A loop phenylalanine, with an arginine right beside it, marks the binding site on this target, an HDIG domain-containing protein from Lentisphaerota.

Target sequence: MFDFDPLLIFNHFYPQDTPLKRLLLKHSIQVRDKAIQIIELNPDLNEHRKTIEIGSLLHDIGVAQCHAPAVLCNGDKHYLQHGIIGAAMLRNYALEHDLDLEPFARICERHMGAGISKDEIIAQGLPLPHQDFLPISIPEIIVCIADKFFSKSGEMKEKSFHETRNSLVRFGSGPLARFDEMCSTLNLNDKLG

Starting minibinder, 91 residues: MTEEEIIEELEELLEEYYEIEEEAEEAEPESEEGIENYPLLYSILFKMFDLLQEFAEDYGDDDDPDIVEFYEDVKEFVDEKMQDFDDDKYG

Predicted complex (target, then binder):
């Protein structure tokens, strides 16, 4: 049982009812519902349900600082950084309120792409610290997979599994291979649509 | 960098983007060439984003109509292309 209210944390960073706040809540719910679908296909993992629900709510907490006008984000940071920015926000909040939010900070910083490796960051000149940001724990993996089925822009419609997989093809062999491995480990292939 | 240096670098990056984009679009989606070209496109967009930020910070007061138009066209280009990558890869 977690000793905090995740909506209080979300509302701390998004205190006003703005179009961005509404978009983020919609996206977070979409990701949560997909992640629950993954748990239902893997019932032995149900012990992780609460962590995944909270992680889904908080995974994009840092996005407002980034530049992504199509997602209503008018900050000045690279969009790719919203994961590490969110992680830092949760770690600072945790220190100020004497909480342990590390599992959720790790979900934030490891949900980008199908994870992002140190080697990819260096080789591609990505605006991230030179370290791995790869999902490791079950909640990190499930939130990362679930997030790939949804866009925060446009109509915010769920992609099929085929569409989701194809969206990763053009970003190099690393992301696609990691996505396929994570899905195979969880027996997800065609089962998610 | 000077204003002229930023403009020249943005023009070079834009030309490079189109060349690599054409190569990526002619390749099979899962081919070695296609897979390797798209990360290069994203890297170019990050460089352009950083240059546009420097331009806005240091030279944002320049109201020459040709420069304003160039800046806005390149910014729109970067925003549109980044959206495609952000939607497809980074969620």
């Amino acid at each position: 049982m977690f000793d905090f209210d995740p909506l209080l944390i979300f509302n701390h960073f998004y205190p006003q009812d703005t179009p961005l706040k509404r978009l983020l809540l919609k996206h977070s719910i979409q990701v949560r519902d997909k992640a629950i679908q993954i748990i239902e296909l893997n019932p032995d993992l149900n012990e992780h349900r609460k962590t995944i629900e909270i992680g889904s709510l908080l995974h994009d907490i840092g996005v407002a600082q980034c530049h992504a006008p199509a997602v209503l984000c008018n900050g000045d940071k690279h969009y790719l950084q919203h994961g590490i920015i969110g992680a830092a926000m949760l770690r600072n909040y945790a220190l100020e309120h004497d909480l342990d939010l590390e599992p959720f900070a790790r979900i934030c910083e490891r949900h980008m792409g199908a994870g992002i490796s140190k080697d990819e960051i260096i080789a591609q000149g990505l605006p991230l610290p030179h370290q791995d940001f790869l999902p490791i724990s079950i909640p990190e993996i499930i939130v990362c997979i679930a997030d790939k089925f949804f866009s925060k822009s446009g109509e915010m419609k769920e992609k099929s599994f085929h569409e989701t997989r194809n969206s990763l093809v053009r970003f190099g062999s690393g992301p696609l291979a990691r996505f396929d491995e994570m899905c195979s480990t969880l027996n997800l292939n065609d089962k998610l649509g | 960098m000077t204003e002229e240096e930023i403009i020249e670098e943005l023009e070079e990056l834009l030309e490079e983007y189109y060349e690599i984009e054409e190569e990526a679009e002619e390749a099979e989606p899962e081919s070695e060439e296609g897979i390797e070209n798209y990360p290069l496109l994203y890297s170019i967009l990050f460089k352009m984003f950083d240059l546009l930020q420097e331009f806005a910070e240091d030279y944002g007061d320049d109201d020459d109509p040709d420069i304003v138009e160039f800046y806005e066209d390149v910014k729109e280009f970067v925003d549109e292309k980044m959206q495609d990558f952000d939607d497809d890869k980074y969620g």

All structures and binding effects here are computed, and only experiments could confirm them. Each step edits the baseline, the best design so far. Edited residues belong to the binder, and the residues they touch belong to the target.

Problem 1. Ile35 touches the target's Gly172, Asp86 touches Tyr79, and Asp88 forms a salt bridge with Arg170. What follows from Ile35 to Val, Asp86 to Tyr and Asp88 to Ala?

Solution. The step is predicted to be tolerated, with no clear change, so the baseline stays. Tyr86 adds Ala68, while Ala88 keeps a backbone hydrogen bond to Ser167 but loses Arg170 and Phe171. The salt bridge seems dispensable, unless the other edits compensate.

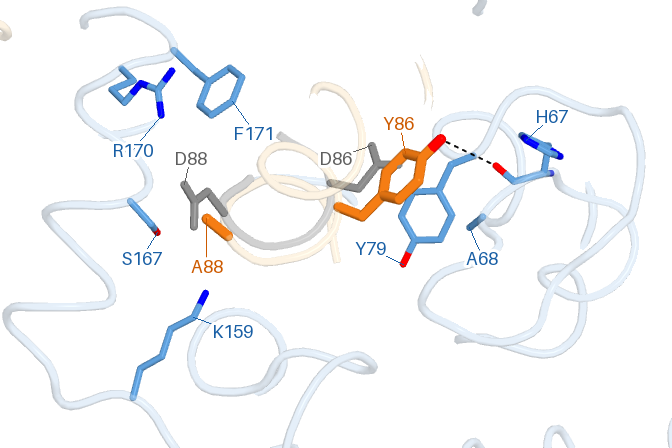
Asp88 to Ala and Asp86 to Tyr near Tyr79 and Arg170, with old side chains gray, new ones orange and target residues blue. Only one of the repeated predictions is pictured each time, with dashes for its possible hydrogen bonds; the text follows the consensus of the predictions, so the two can differ.

Problem 2. Phe49 lies against His67, Lys77 and His78. Gln53 hydrogen-bonds to the Asp76 backbone, and Gly91 to Tyr79 and Lys152. How do Phe49 to Leu, Gln53 to Phe and Gly91 to Asn fare?

Solution. They are predicted to be advantageous and enter the baseline. Leu49 retains both histidines, Phe53 covers His67 and Asp76, and Asn91 adds hydrogen bonds to the Asp147 and Phe150 backbones. Either the repositioned ring or the new amide could be responsible.

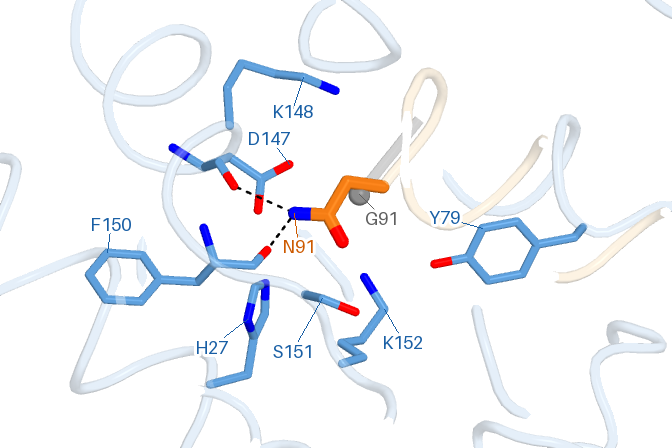
Gly91 to Asn near target Asp147, Phe150 and Lys152.

Problem 3. Tyr38 rests on Arg170, Phe85 on Phe171, and Asp88 meets both, plus Ser167. What do Tyr38 to Ala, Phe85 to Lys and Asp88 to Asn do?

Solution. The combination is predicted to be severely damaging, and no reliable binding pose emerges. Since step 1 tolerates losing the Asp88 charge, the missing aromatic rings are the likelier cause.

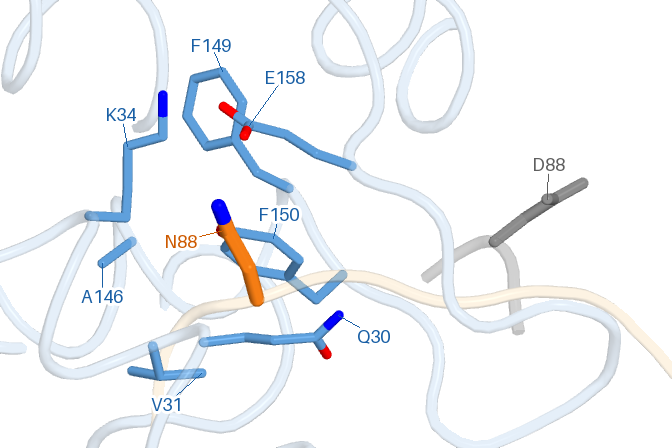
Asp88 to Asn, overlaid on the baseline pose, near target Phe149 and Phe150.

Problem 4. Pro39 touches Gln124, while Lys89 hydrogen-bonds to the Gly113 and Phe171 backbones. What is the effect of Pro39 to Leu and Lys89 to Gly?

Solution. Predicted to be strongly advantageous, the pair is carried forward. Leu39 reaches Phe171 as well as Gln124, and Gly89 bonds backbone to backbone with Ser167. Elsewhere on the binder, Tyr38 gains Phe171 and Asp88 loses its Arg170 bridge. Replacing proline may steady the second helix, and glycine may let the tail settle differently.

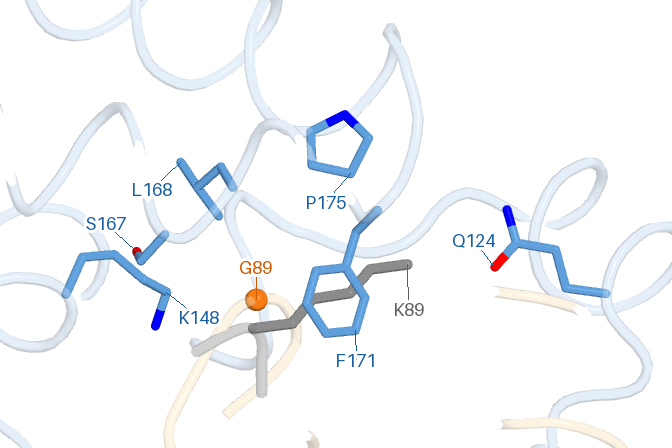
Lys89 to Gly near target Ser167 and Phe171.

Problem 5. Tyr38 contacts Arg170 and Phe171, Tyr42 contacts Leu126 and Phe171, and Phe53 spans His67 and Asp76 through His78. What comes of Tyr38 to Ala, Tyr42 to Val and Phe53 to Tyr?

Solution. This step is predicted to be highly damaging, leaving the binder's placement uncertain. Stripping rings from around Phe171 is a plausible cause, though the added hydroxyl may contribute.

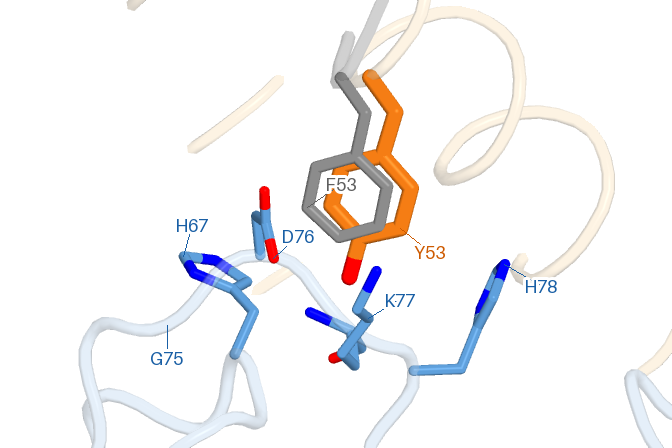
Phe53 to Tyr beside target His67 and Asp76.

Problem 6. Tyr38 leans on Arg170 and Phe171, and Asp50 hydrogen-bonds to His78. What happens with Tyr38 to Gln and Asp50 to Glu?

Solution. Together they are predicted to be very damaging. Gln38 hydrogen-bonds to Arg170 but misses Phe171, and Glu50 finds no lasting partner. Each step removing Tyr38 has fared badly, suggesting that its ring matters, although it is never edited alone.

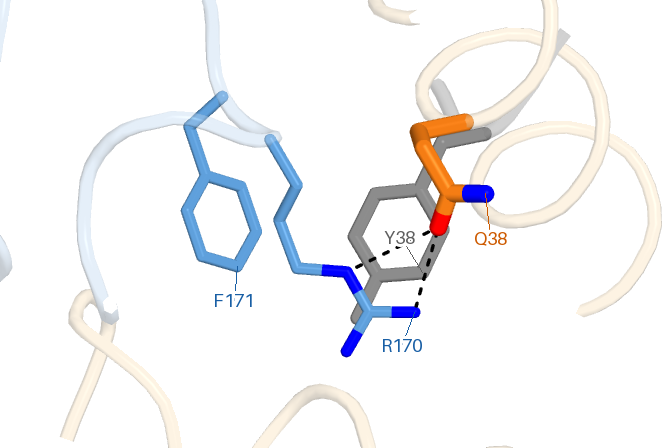
Tyr38 to Gln beside target Arg170 and Phe171.

Problem 7. Phe46 sits among His78, Leu80, Leu126 and Pro127, and Phe85 touches Phe171. How does the design respond to Phe46 to Ile and Phe85 to Tyr?

Solution. The step is predicted to be advantageous, and both edits join the baseline. Ile46 keeps all but Leu80, Tyr85 stays on Phe171, and binder Asp88 gains a salt bridge to Lys159. A smaller nonpolar side chain may fit this patch more easily, but the contacts give no clear explanation.

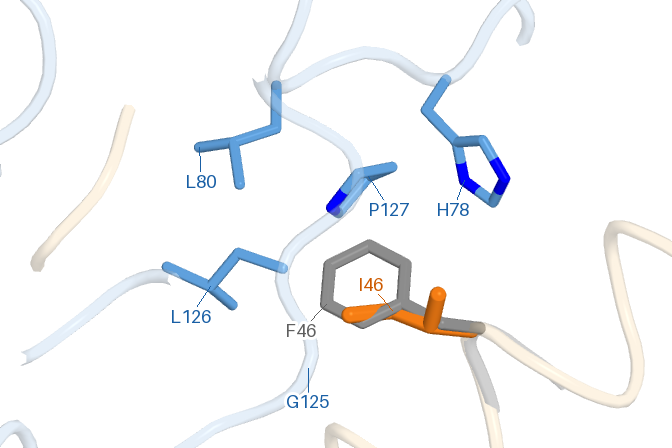
Phe46 to Ile among target His78, Leu126 and Pro127.

Problem 8. Glu25, in the first helix, has no stable target contact, and Lys75, in the third, only grazes His67. What about Glu25 to Asp and Lys75 to Gln?

Solution. These edits are predicted to be tolerated, essentially neutral, and are not kept. Gln75 hydrogen-bonds to His67, but a bond at the rim may merely replace one to water.

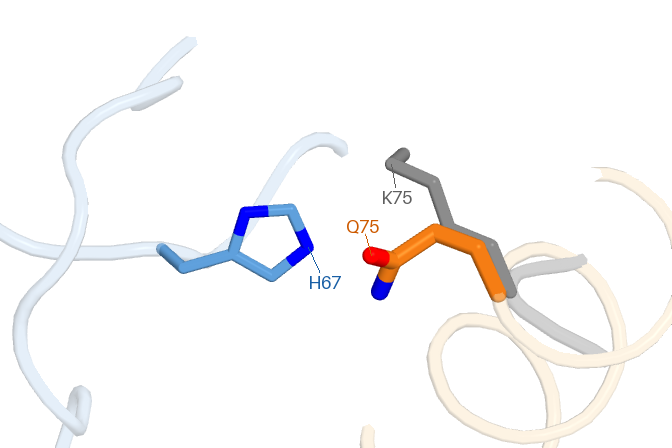
Lys75 to Gln beside target His67.

Problem 9. Leu49 and Phe53 share His67 and His78, Phe53 also covers Asp76 and Lys77, and Asp86 touches Tyr79. What results from Leu49 to Asn, Phe53 to Leu and Asp86 to Glu?

Solution. The set is predicted to be damaging. Asn49 only brushes the histidines and Leu53 keeps just Asp76, while Glu86 still meets Tyr79. Poorer cover of the histidine rings probably explains the loss.

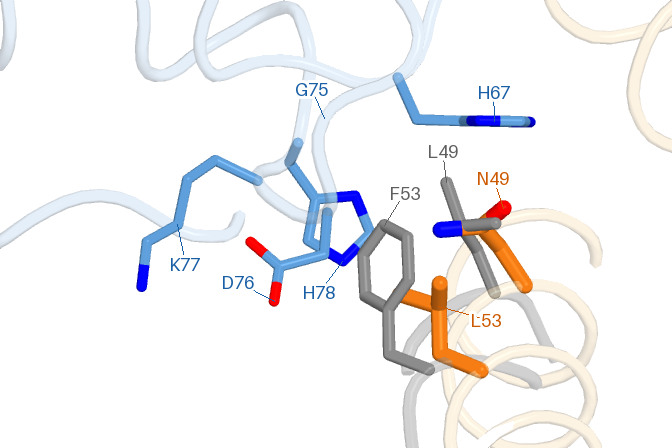
Phe53 to Leu and Leu49 to Asn near target His67 and His78.

Problem 10. Phe53 lies across His67 and Asp76 through His78. Binder Asp79 hydrogen-bonds to His67 and touches Pro69. How do Phe53 to Met and Asp79 to Asn compare with the baseline?

Solution. They are predicted to be damaging. Met53 gives up Lys77 and His78, and Asn79 keeps the hydrogen bond but sits less closely against His67. A flexible chain may replace a broad ring poorly, though the lost charge could also matter.

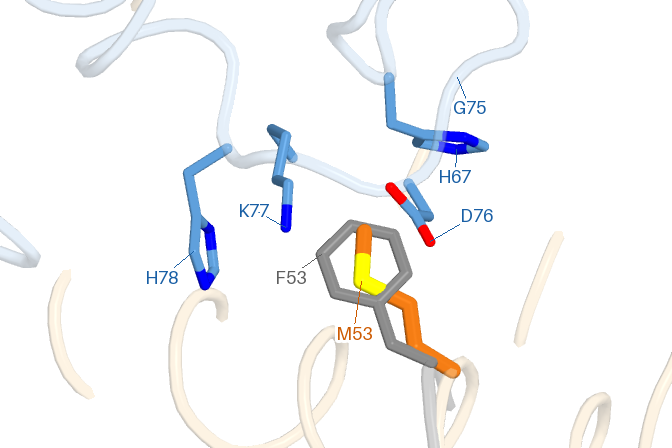
Phe53 to Met near target His67, Lys77 and His78.

Problem 11. Gln83 touches Ala70, Asp86 touches Tyr79, and terminal Asn91 now only skims the target. What do Gln83 to Glu, Asp86 to Leu and Asn91 to Leu bring?

Solution. The baseline stands, as the step is predicted to be tolerated without real gain. Leu86 adds Ala68 and a backbone bond to Ser151, and Leu91 meets Tyr79 and Leu80. Lost polar links, including binder Asp88's bridge to Lys159, may offset these additions.

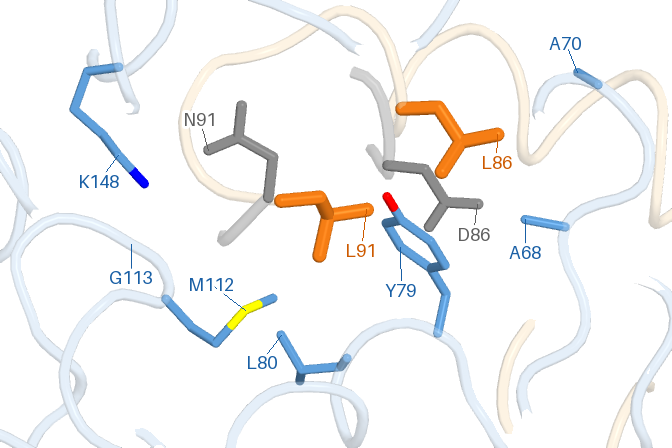
Asn91 to Leu and Asp86 to Leu near target Ala68, Tyr79 and Leu80.

Problem 12. Ile46 contacts His78, Leu126 and Pro127, Phe53 spans His67 and Asp76 through His78, and Gly89 bonds to the Ser167 backbone. What follows Ile46 to Phe, Phe53 to Met and Gly89 to His?

Solution. The result is predicted to be severely damaging. Phe46 and Met53 both miss His78, and His89 trades the backbone bond for contacts with Gly113, Leu168, Phe171 and Pro175. Bulk may displace the tail, but uncovering His78 is an equally plausible cause.

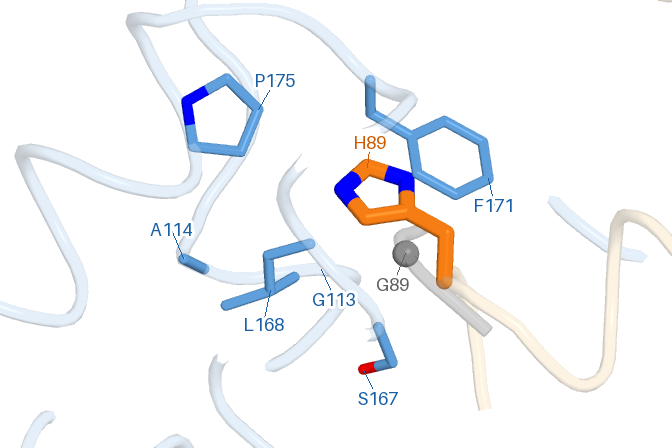
Gly89 to His among target Ser167, Leu168 and Phe171.

Problem 13. Ile35 rests against Arg170, while Phe53 and Asp79 both contact His67. Where do Ile35 to Met, Phe53 to Trp and Asp79 to Ala lead?

Solution. Predicted to be highly damaging, they yield no dependable model of the complex. Tryptophan may be too large, and alanine cannot make the side-chain bond to His67, but neither explanation can be checked against contacts.

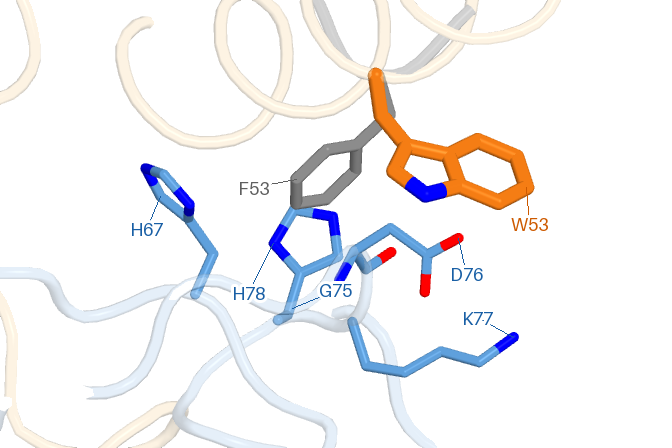
Phe53 to Trp, overlaid on the baseline pose, near target His67 and His78.

Problem 14. Ile46 meets His78, Leu126 and Pro127, Asp79 bonds to His67, and Asn91 makes only glancing contacts. What is expected of Ile46 to His, Asp79 to Gln and Asn91 to Thr?

Solution. The step is predicted to be very damaging, with no trustworthy pose. A polar histidine may suit nonpolar Leu126 and Pro127 poorly, and the loss of Asp79 is again a suspect.

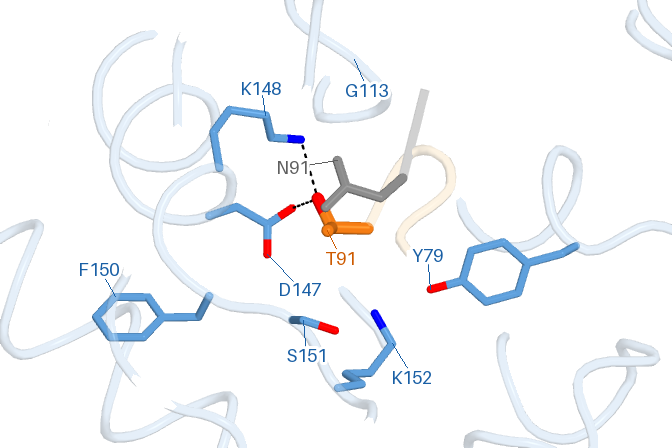
Asn91 to Thr near target Tyr79, Asp147 and Lys148.

Problem 15. Tyr38 covers Arg170 and Phe171, and Asp87 hydrogen-bonds to Ser151 and Ser153. Tyr90 nestles among Leu80, Ile116, Leu126 and Phe171. How do Tyr38 to Asp, Asp87 to Tyr and Tyr90 to Ser fare?

Solution. These edits are predicted to be severely damaging, and the binder cannot be placed reliably. Removing both rings probably sacrifices much buried surface, while Tyr87 may crowd the serines.

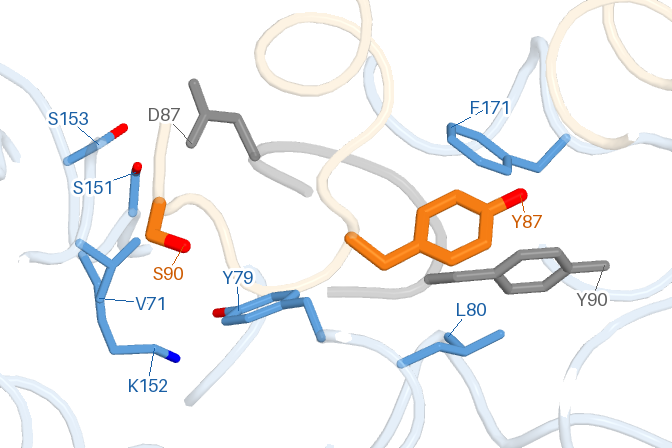
Tyr90 to Ser and Asp87 to Tyr, overlaid on the baseline pose, near target Leu80, Ser151 and Phe171.

Problem 16. Pro29, in a loop, grazes Arg170, and Leu49 and Phe53 each contact His67 and His78. What happens after Pro29 to Asp, Leu49 to Gln and Phe53 to Met?

Solution. Overall, the step is predicted to be damaging. Asp29 gains a salt bridge to Arg170 and Gln49 a hydrogen bond to His78, but Gln49 and Met53 both leave His67. The new polar bonds apparently do not repay the lost packing.

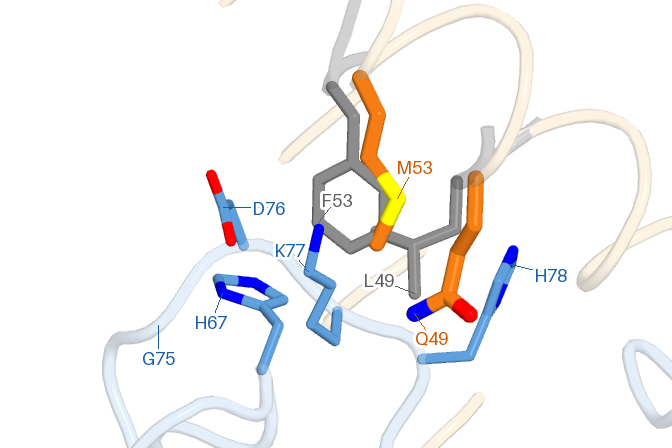
Phe53 to Met and Leu49 to Gln near target His67 and His78.

Problem 17. Ile46 touches His78, Leu126 and Pro127, and Leu49, a helical turn away, touches His67 and His78. What do Ile46 to Ala and Leu49 to Tyr do?

Solution. The pair is predicted to be highly damaging, and no convincing pose remains. Alanine probably leaves a gap. Phenylalanine fits binder position 49 in the starting design, so any harm from tyrosine may involve its hydroxyl or crowding with binder Phe53.

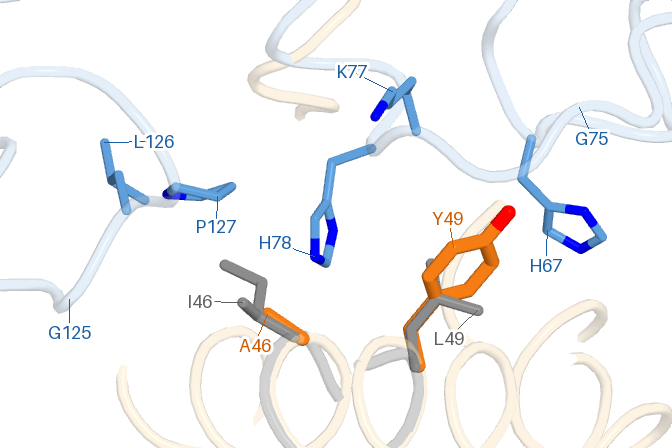
Leu49 to Tyr and Ile46 to Ala, overlaid on the baseline pose, near target His78 and Leu126.

Problem 18. Asp79 hydrogen-bonds to His67, and Tyr90 to Gln124 from within its nonpolar pocket. What is the effect of Asp79 to Leu and Tyr90 to Trp?

Solution. This combination is predicted to be very damaging. Both new side chains keep their packing partners, and Trp90 adds Gly113, but both hydrogen bonds vanish and binder Leu49 loses His67. Nonpolar bulk seems an inadequate substitute at one or both positions.

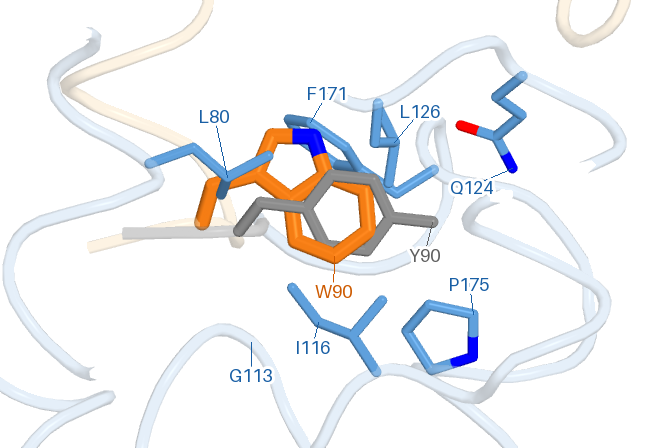
Tyr90 to Trp among target Leu80, Gln124 and Phe171.

The best design is the baseline from step 7. It carries Pro39 to Leu, Phe46 to Ile, Phe49 to Leu, Gln53 to Phe, Phe85 to Tyr, Lys89 to Gly and Gly91 to Asn. Together these are predicted to be strongly advantageous over the start, with a confidently modelled interface.

Final sequence: MTEEEIIEELEELLEEYYEIEEEAEEAEPESEEGIENYLLLYSILIKMLDLLFEFAEDYGDDDDPDIVEFYEDVKEFVDEKMQDYDDDGYN

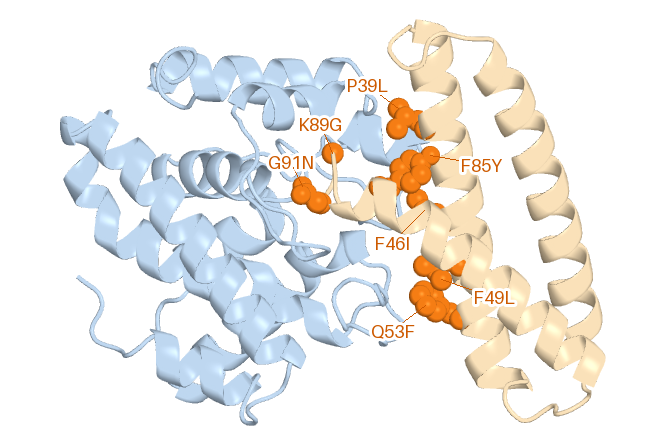
The final complex, with the target pale blue, the binder pale orange and side chains that differ from the start as orange spheres.

Because edits always come in groups, preferences at single positions remain inferences. Around the target's Arg170 and Phe171, the predictions favor aromatic rings at binder positions 38 and 85 and leucine at 39. Across the target's His67, His78 and Leu126, they favor binder Ile46, Leu49 and Phe53, with Asp50 and Asp79 hydrogen-bonding to the histidines. In the binder's tail, they favor a compact Gly89 and a Tyr90 that both fills its pocket and bonds to the target's Gln124. They disfavor stripping these rings, replacing Phe53, making binder positions 46 or 49 polar, and trading the hydrogen bonds of Asp79 and Tyr90 for nonpolar bulk.